# Reading substitutions in a minibinder against an Actinomycetes calcium-binding protein

Target, a calcium-binding protein from Actinomycetes (possibly one domain of it): MTRRRGLLAATSVVLLAGCAAGQTWAEGSEHEGWRVVFDGHGSVRPDDGAVVLEPRSAASADVTHGGLVVTTQAYPAGTDLAITARTEEQLRQGEPNPWEVAWVLWNYEDPEHFYAVVLKPNGWEVSKQDPAYRGNQRFLASGTEPRFPIGPDYRVEVAQTDGVMAVSVDGEPLVEVTDSERPYTEGSVGLYTEDARVRFEGLQTTR

Starting minibinder, 71 residues: MKKTVRVVARELGGVKPVVDVEVEEDETLEKVAEAVVEKLDDVEDYEIERLPDGVVLYVEFKDGSSLLFKI

Predicted complex (target, then binder):
């Protein structure tokens, strides 16, 4: 049995190689329980059970390319989450900003309403997006220790009980916060970055 | 001695304002934030908040828009 080159190449085993294009999730699409909100002029793709966000590298300090992917399911109040997040590489040409890393979001309603934890080479932040604040963001807590270098996996856990949000990393408590102004109690889990290639895997939710 | 400090606005996506300010080498971060405000046009109001890991400068402009800078 001899393979017919032109005909079978048109069927496209090429489309196996072109399955690289089929592996990339388009902005606005839904795949495997995720919705691609922004692809950062770059790519969002599955990789061996993980989700990888790789925005196009920004060439100047005043440009940001952000990637945002959220669960299609919204979770009710009091849902705990755990997820593994990794910043593989900061992509900004020139000096990267410390927050240009993997972000884990929760209680996401839309790009202006969510909580985030950001594990940075120079520390960490927990914040909310809320357009009632100047600059659309309010920092609920932050610190200079521990620090989170680029490269390792970090298992991020967020537990929510009676409005208290407890964040842990690799089994160690990071911080407990309460939002006293317009709290969000439910919503999606989100994956976010700016100007970095980041990897997320192993999302678990518990009520 | 003075140094130039680059301060970048914190915005979700798009264009981030960048402000370079000259400050004394041992200047406080609050004074860096004040220097940023002096470089901005049409500021209506601003607020400086000290966090454990730095300073956040919130700026409201006369047209109702706003920005923040994490310093």
């Amino acid at each position: 049995m001899t393979r017919r080159r032109g005909l079978l190449a048109a069927t496209s085993v090429v489309l196996l190689a072109g399955c690289a294009a089929g592996q990339t999730w388009a902005e606005g699409s839904e795949h495997e329980g995720w919705r691609v909100v922004f692809d950062g002029h770059g790519s969002v793709r599955p990789d061996d059970g993980a989700v990888v966000l790789e925005p196009r590298s920004a060439a100047s300090a005043d440009v940001t390319h952000g990637g945002l992917v959220v669960t299609t399911q919204a979770y009710p109040a009091g849902t705990d989450l755990a997820i593994t997040a990794r910043t593989e590489e900061q992509l900004r040409q020139g000096e990267p900003n410390p927050w240009e890393v993997a972000w884990v979001l929760w209680n996401y309603e839309d790009p202006e309403h969510f909580y985030a934890v950001v594990l940075k080479p120079n520390g960490w932040e927990v914040s909310k997006q809320d357009p009632a604040y100047r600059g659309n963001q309010r920092f609920l807590a932050s610190g200079t220790e521990p620090r989170f270098p680029i490269g390792p996996d970090y298992r991020v856990e967020v537990a929510q009980t009676d409005g208290v949000m407890a964040v842990s990393v690799d089994g160690e408590p990071l911080v407990e916060v309460t939002d006293s102004e317009r709290p969000y109690t439910e919503g999606s889990v989100g994956l976010y970055t700016e100007d970095a290639r980041v990897r997320f895997e192993g999302l678990q939710t518990t009520r | 001695m003075k140094k130039t400090v680059r301060v970048v606005a914190r915005e979700l996506g798009g264009v981030k304002p960048v402000v370079d300010v000259e400050v004394e080498e041992d200047e406080t971060l609050e004074k860096v934030a004040e220097a940023v405000v002096e470089k901005l046009d049409d500021v209506e109001d601003y607020e400086i908040e000290r966090l454990p890991d730095g300073v956040v400068l919130y700026v409201e402009f006369k047209d109702g828009s706003s920005l923040l800078f994490k310093i």

The binder meets the site with a loop and a sheet. In the loop, binder L12 sits against target F114, Q129 and Y192, while binder G14 and K16 pair their backbones with target T64 and D62. On the sheet, binder L51, V56, L68 and K70 gather around target F139, and acidic side chains form salt bridges with target R134 and R138.

All structures and outcomes here are computed, so statements about binding describe predicted interface quality without experimental support. Each candidate is built from and compared with the incumbent, the best design so far.

## L51T/V56Y

L51T/V56Y is predicted to weaken binding greatly. Both original side chains rest on target F139, and the candidate cannot be placed reliably on the target. A smaller polar residue beside a bulky aromatic may spoil the fit around that ring, though the two effects cannot be separated.

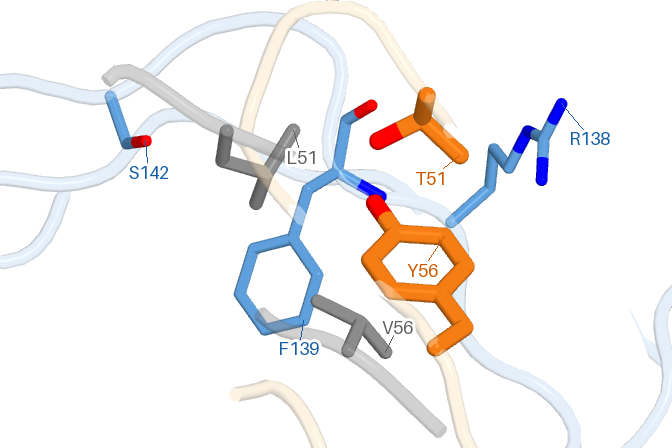
L51T/V56Y near target R138, F139 and S142, with old side chains gray, new ones orange and target residues blue. Each close-up shows one of several predicted models, with close polar atoms joined by dashes; the description keeps to bonds found in a majority of the models.

## L51F

With L51F, computed binding goes down. Phenylalanine still lies against target F139, but binder K70 trades its salt bridge to target E125 for a hydrogen bond to target S142. The rigid ring may fit less comfortably than leucine and shift its neighbours. The starting design remains the incumbent.

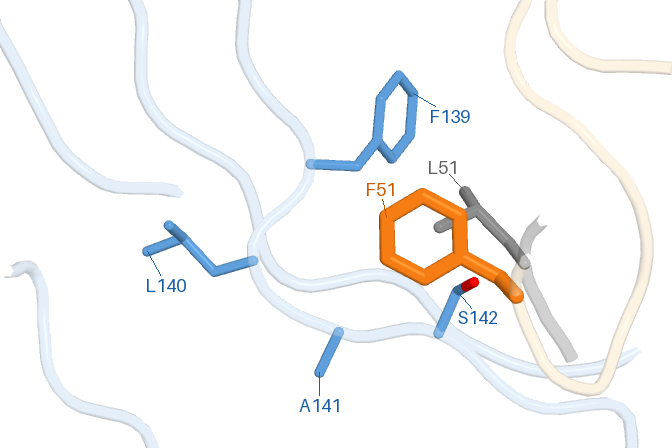
L51F beside target F139, L140, A141 and S142.

## K16R/L67V/L68V

K16R/L67V/L68V is predicted to bind more tightly and becomes the incumbent. Binder R16 keeps the lysine's backbone pairing with target D62 and salt bridge to target E194. It adds a salt bridge to target E100 and hydrogen bonds to target T64 and the A61 backbone, although it also approaches the positive target R92.

Binder position 67 stays marginal, while V68 retains target G135 but no longer reaches Q137 or F139. Arginine's broad guanidinium group, able to serve several acceptors at once, is a plausible source of the gain, but no candidate isolates it.

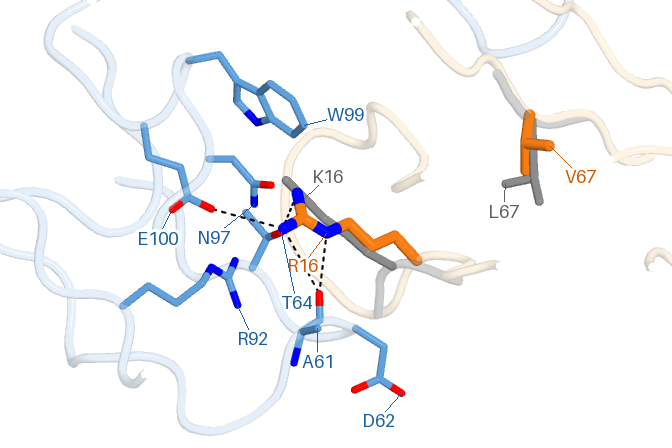
K16R and L67V, shown with target A61, D62, T64, R92 and E100.

## G14H/Y46Q/P52H

G14H/Y46Q/P52H underperforms badly in silico and is dropped. The backbone hydrogen bond between binder G14 and target T64 disappears, as does the bond from binder R16 to target A61. Binder positions 46 and 52 have little contact before or after. Glycine may permit a loop shape that histidine resists, although the other substitutions could contribute.

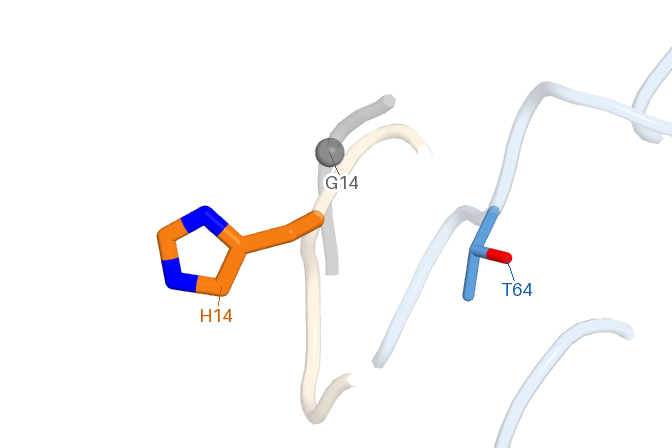
G14H next to target T64.

## V15E

V15E is expected to help and is carried forward. Valine only grazes target D62, and glutamate only grazes D62 and V63. Next door, binder R16 switches from hydrogen bonding with target T64 to packing against it. These contacts do not explain the gain; perhaps a charged residue simply suits this loop position.

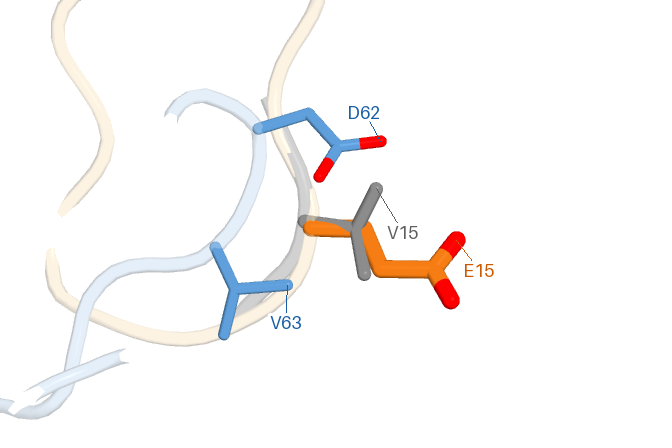
V15E alongside target D62 and V63.

## E60K

E60K leaves computed binding about the same, so the incumbent stays. Lysine still leans on target R134 but cannot form the glutamate's salt bridge. Tolerance of a charge reversal suggests that this particular ion pair contributes little.

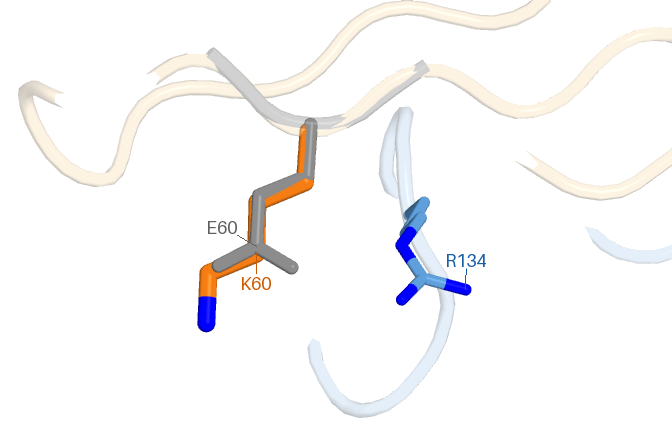
E60K beside target R134.

## S66K

S66K is predicted to bind more weakly and is not kept. Serine hydrogen bonds to the backbone of target G135. Lysine instead reaches the backbone of target P131 and stretches along R134, G135 and N136.

Other contacts rearrange too: binder V8 leaves target W99, and binder E60 loses its salt bridge to target R134. The cost may come from the lost G135 bond or from fitting a long positive side chain beside an arginine.

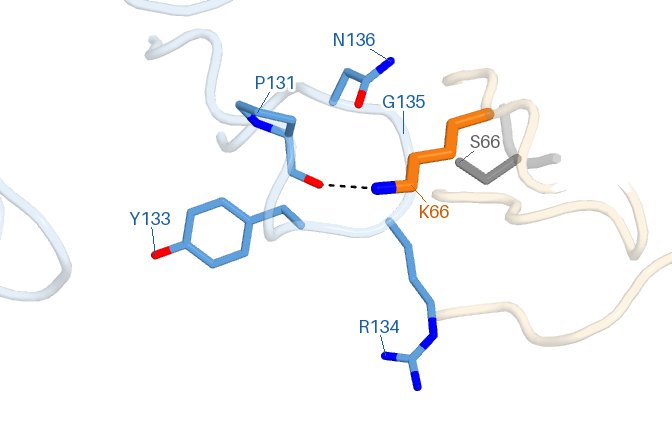
S66K with target P131, R134, G135 and N136.

## G13V

G13V is predicted to strengthen binding, giving a new incumbent. Where glycine hardly meets the target, valine settles against target F38 and G66. Binder E11 and L12 also gain backbone hydrogen bonds to target T64 and Y192, respectively. The added side chain probably fills vacant space and helps seat the loop.

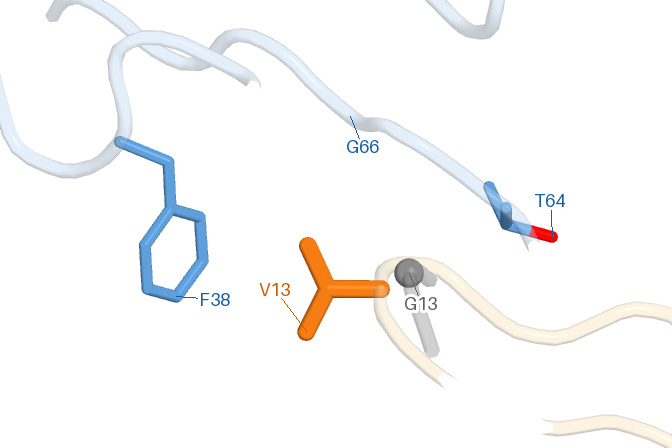
G13V among target F38, T64 and G66.

## R16I/V18K/V59D

Computed binding drops sharply with R16I/V18K/V59D, and the incumbent holds. Isoleucine preserves the backbone pairing with target D62 but loses arginine's polar links to target A61, T64 and E100. Binder K18 keeps the valine's contact with target A61 and gives up D62.

Binder position 59 scarcely touches the target either way, though aspartate could destabilize its strand. The lost arginine network is a reasonable suspect, but any of the three may matter.

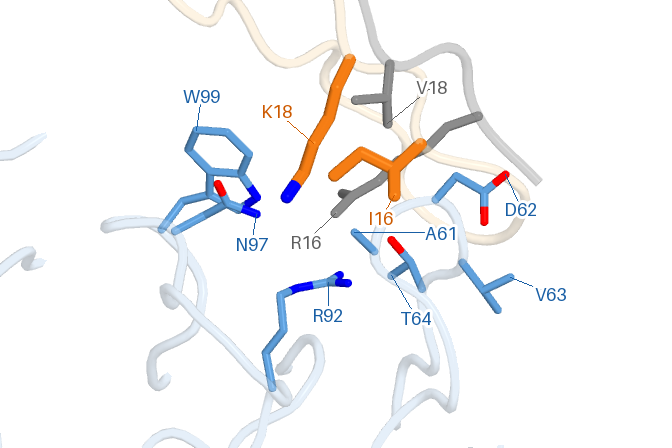
R16I and V18K near target A61, D62, V63 and T64.

## E15L

E15L is expected to hurt a great deal, so glutamate stays. Both residues merely brush target D62 and V63, and binder L12 loses its contact with target Q129. That hardly accounts for so large a change. Since glutamate outperforms both valine and leucine in silico, this position appears to prefer polarity or negative charge.

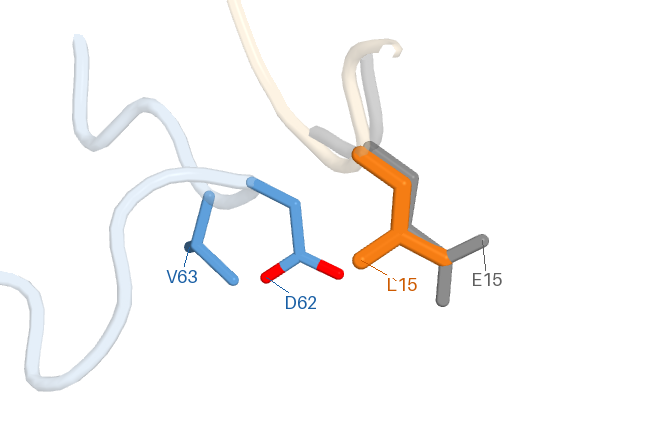
E15L next to target D62 and V63.

## V13E/Y58N

V13E/Y58N outperforms the incumbent in silico and replaces it. Binder E13 still lies against target F38 and adds hydrogen bonds to target H41 and the G66 backbone. Binder N58 maintains contact with target R134 and now bonds to its backbone, while binder L12 picks up target W103.

Both substitutions add polar interactions while retaining some packing, so either or both could be responsible.

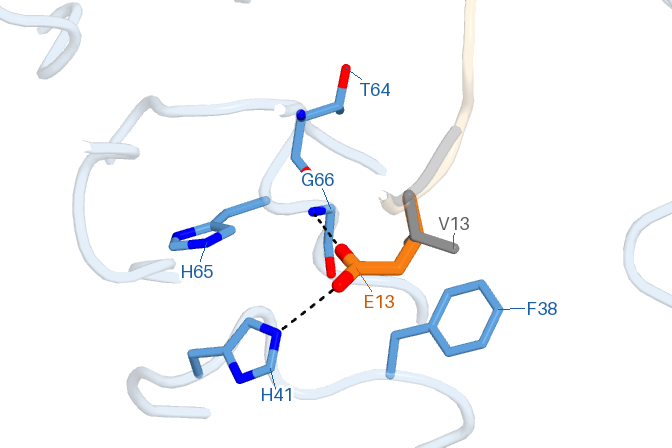
V13E with target F38, H41 and G66.

## D53K

D53K is predicted to bind far more weakly and is discarded. Aspartate hydrogen bonds to target S142 and nestles against S142 and G143, whereas the lysine candidate has no dependable bound arrangement. The nearby target E125 might seem to invite a positive charge, but the fit of a short hydrogen bond acceptor apparently matters more.

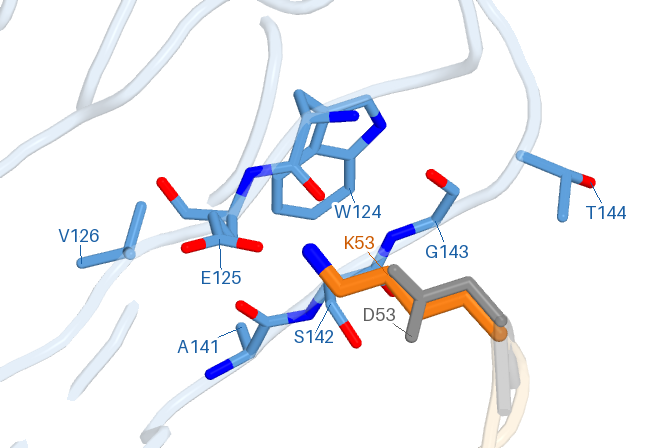
D53K overlaid on the earlier design's pose, near target E125, S142 and G143.

## L51N

L51N sends computed binding steeply down, and leucine is retained. Asparagine only skims target F139 and S142, and binder L12 loses target W103. A small polar amide is probably a poor cover for the F139 ring. Together with L51F, this suggests that both hydrophobicity and shape count here.

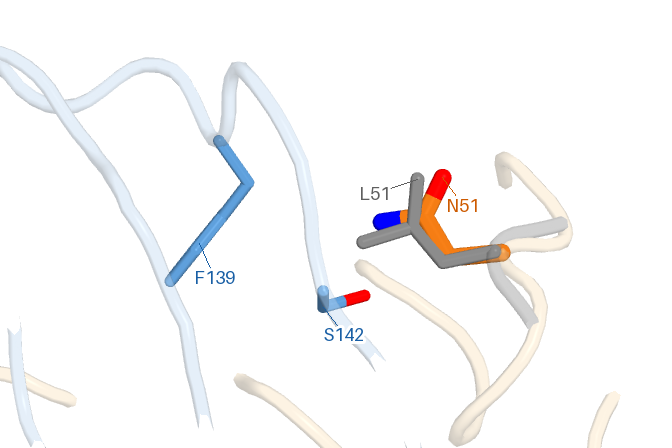
L51N beside target F139 and S142.

## R6H/L51S/V56T

R6H/L51S/V56T is predicted to weaken binding severely and is set aside. No trustworthy complex emerges, so the new contacts are unknown. Binder R6 is only in glancing contact with target A61 in the incumbent, whereas L51 and V56 both cover target F139. Making that pair polar is the likelier cause, consistent with L51N.

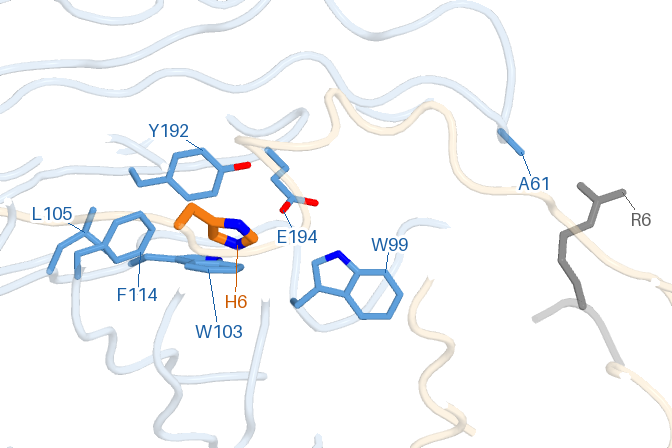
R6H overlaid on the earlier design's pose, with target residues including A61, W99 and W103.

## E11Y

E11Y underperforms by a wide margin in silico and is not adopted. The backbone hydrogen bond to target T64 is lost, and tyrosine makes only faint contact with target T64, Y192 and E194. Binder L12 and E13 also slip off target W103 and F38. The bulky ring may displace the loop without finding useful packing of its own.

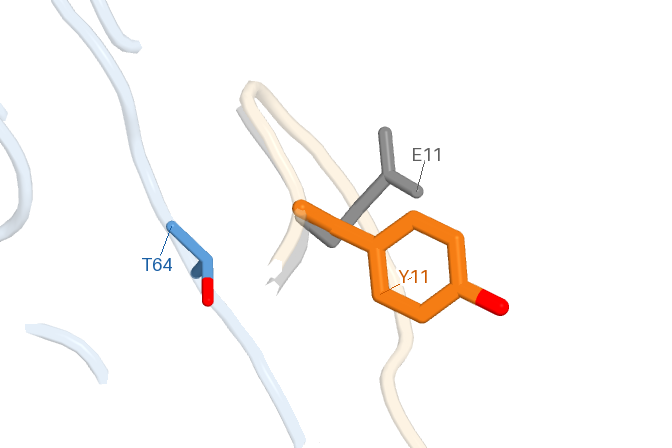
E11Y near target T64.

## S66D

S66D makes essentially no difference to predicted binding, and serine stays. Aspartate preserves both the contact with target R134 and the hydrogen bond to the G135 backbone. Set against S66K, this suggests that a short residue maintaining that bond is sufficient.

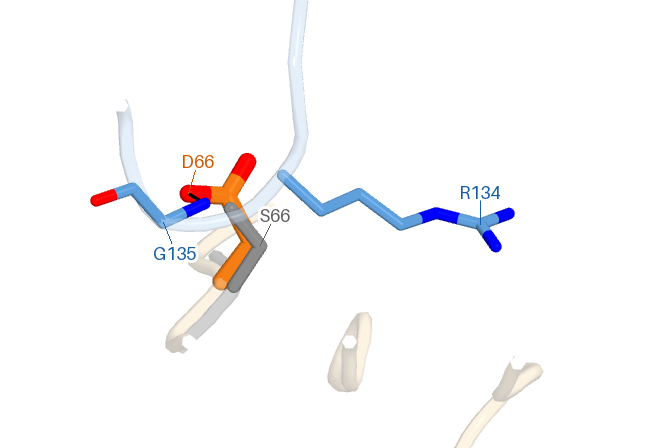
S66D alongside target R134 and G135.

## E11S

With E11S, computed binding is about level, leaving the incumbent in place. Serine keeps the backbone hydrogen bond to target T64. As with E11Y, the contacts to target W103 and F38 disappear, and here binder N58 also loses its bond to target R134.

Those losses therefore look affordable. The tyrosine penalty more likely reflects its bulk or the broken T64 bond.

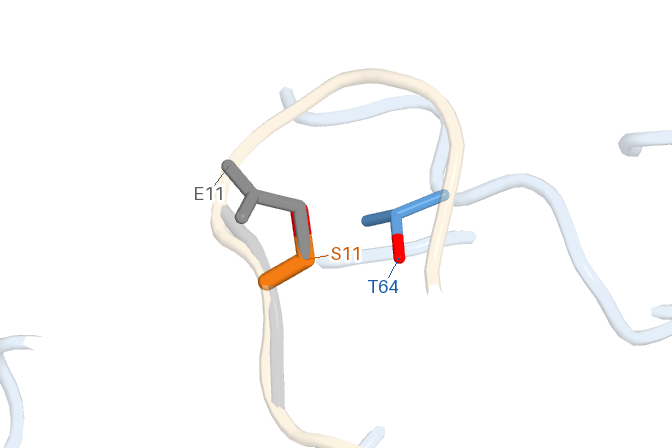
E11S next to target T64.

## The resulting design

The overall best is the V13E/Y58N candidate: MKKTVRVVARELEGERPVVDVEVEEDETLEKVAEAVVEKLDDVEDYEIERLPDGVVLNVEFKDGSSVVFKI

Relative to the start, it carries G13E/V15E/K16R/Y58N/L67V/L68V. It is predicted to bind much more tightly, with a confidently modelled interface.

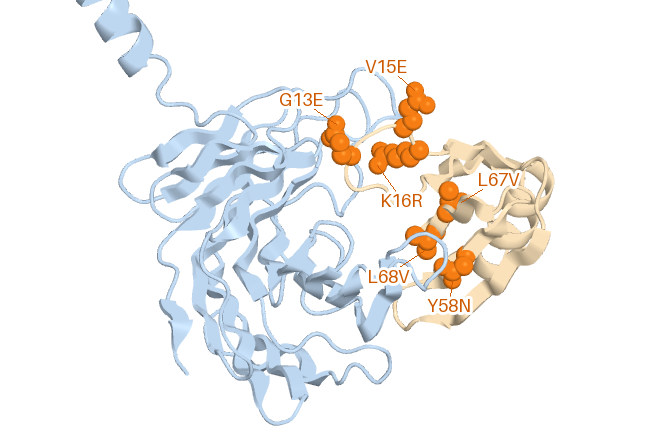
The whole final complex, with the target pale blue, the binder pale orange and side chains that differ from the start as orange spheres.

## What this target wants from a binder

The predictions favor a loop whose backbone hydrogen bonds to target D62 and T64, with binder L12 tucked among target W103, F114 and Y192. The favored loop has glycine at 14 and arginine at 16, reaching target E100 and E194, although both positions are varied only in combinations. Binder position 13 benefits from a side chain near target F38 and G66, either valine or, together with N58, glutamate. Position 15 prefers glutamate to the hydrophobic residues tried, and position 11 accepts glutamate or serine but not tyrosine.

On the sheet, the predictions favor aliphatic cover for target F139 from binder L51 and V56, with binder D53 close by to hydrogen bond to target S142. Around target R134 and G135 there is more latitude: binder position 60 takes either charge, and 66 takes serine or aspartate. The substitutions to avoid on this side of the binder are polar or aromatic replacements for L51 and lysine at 53 or 66.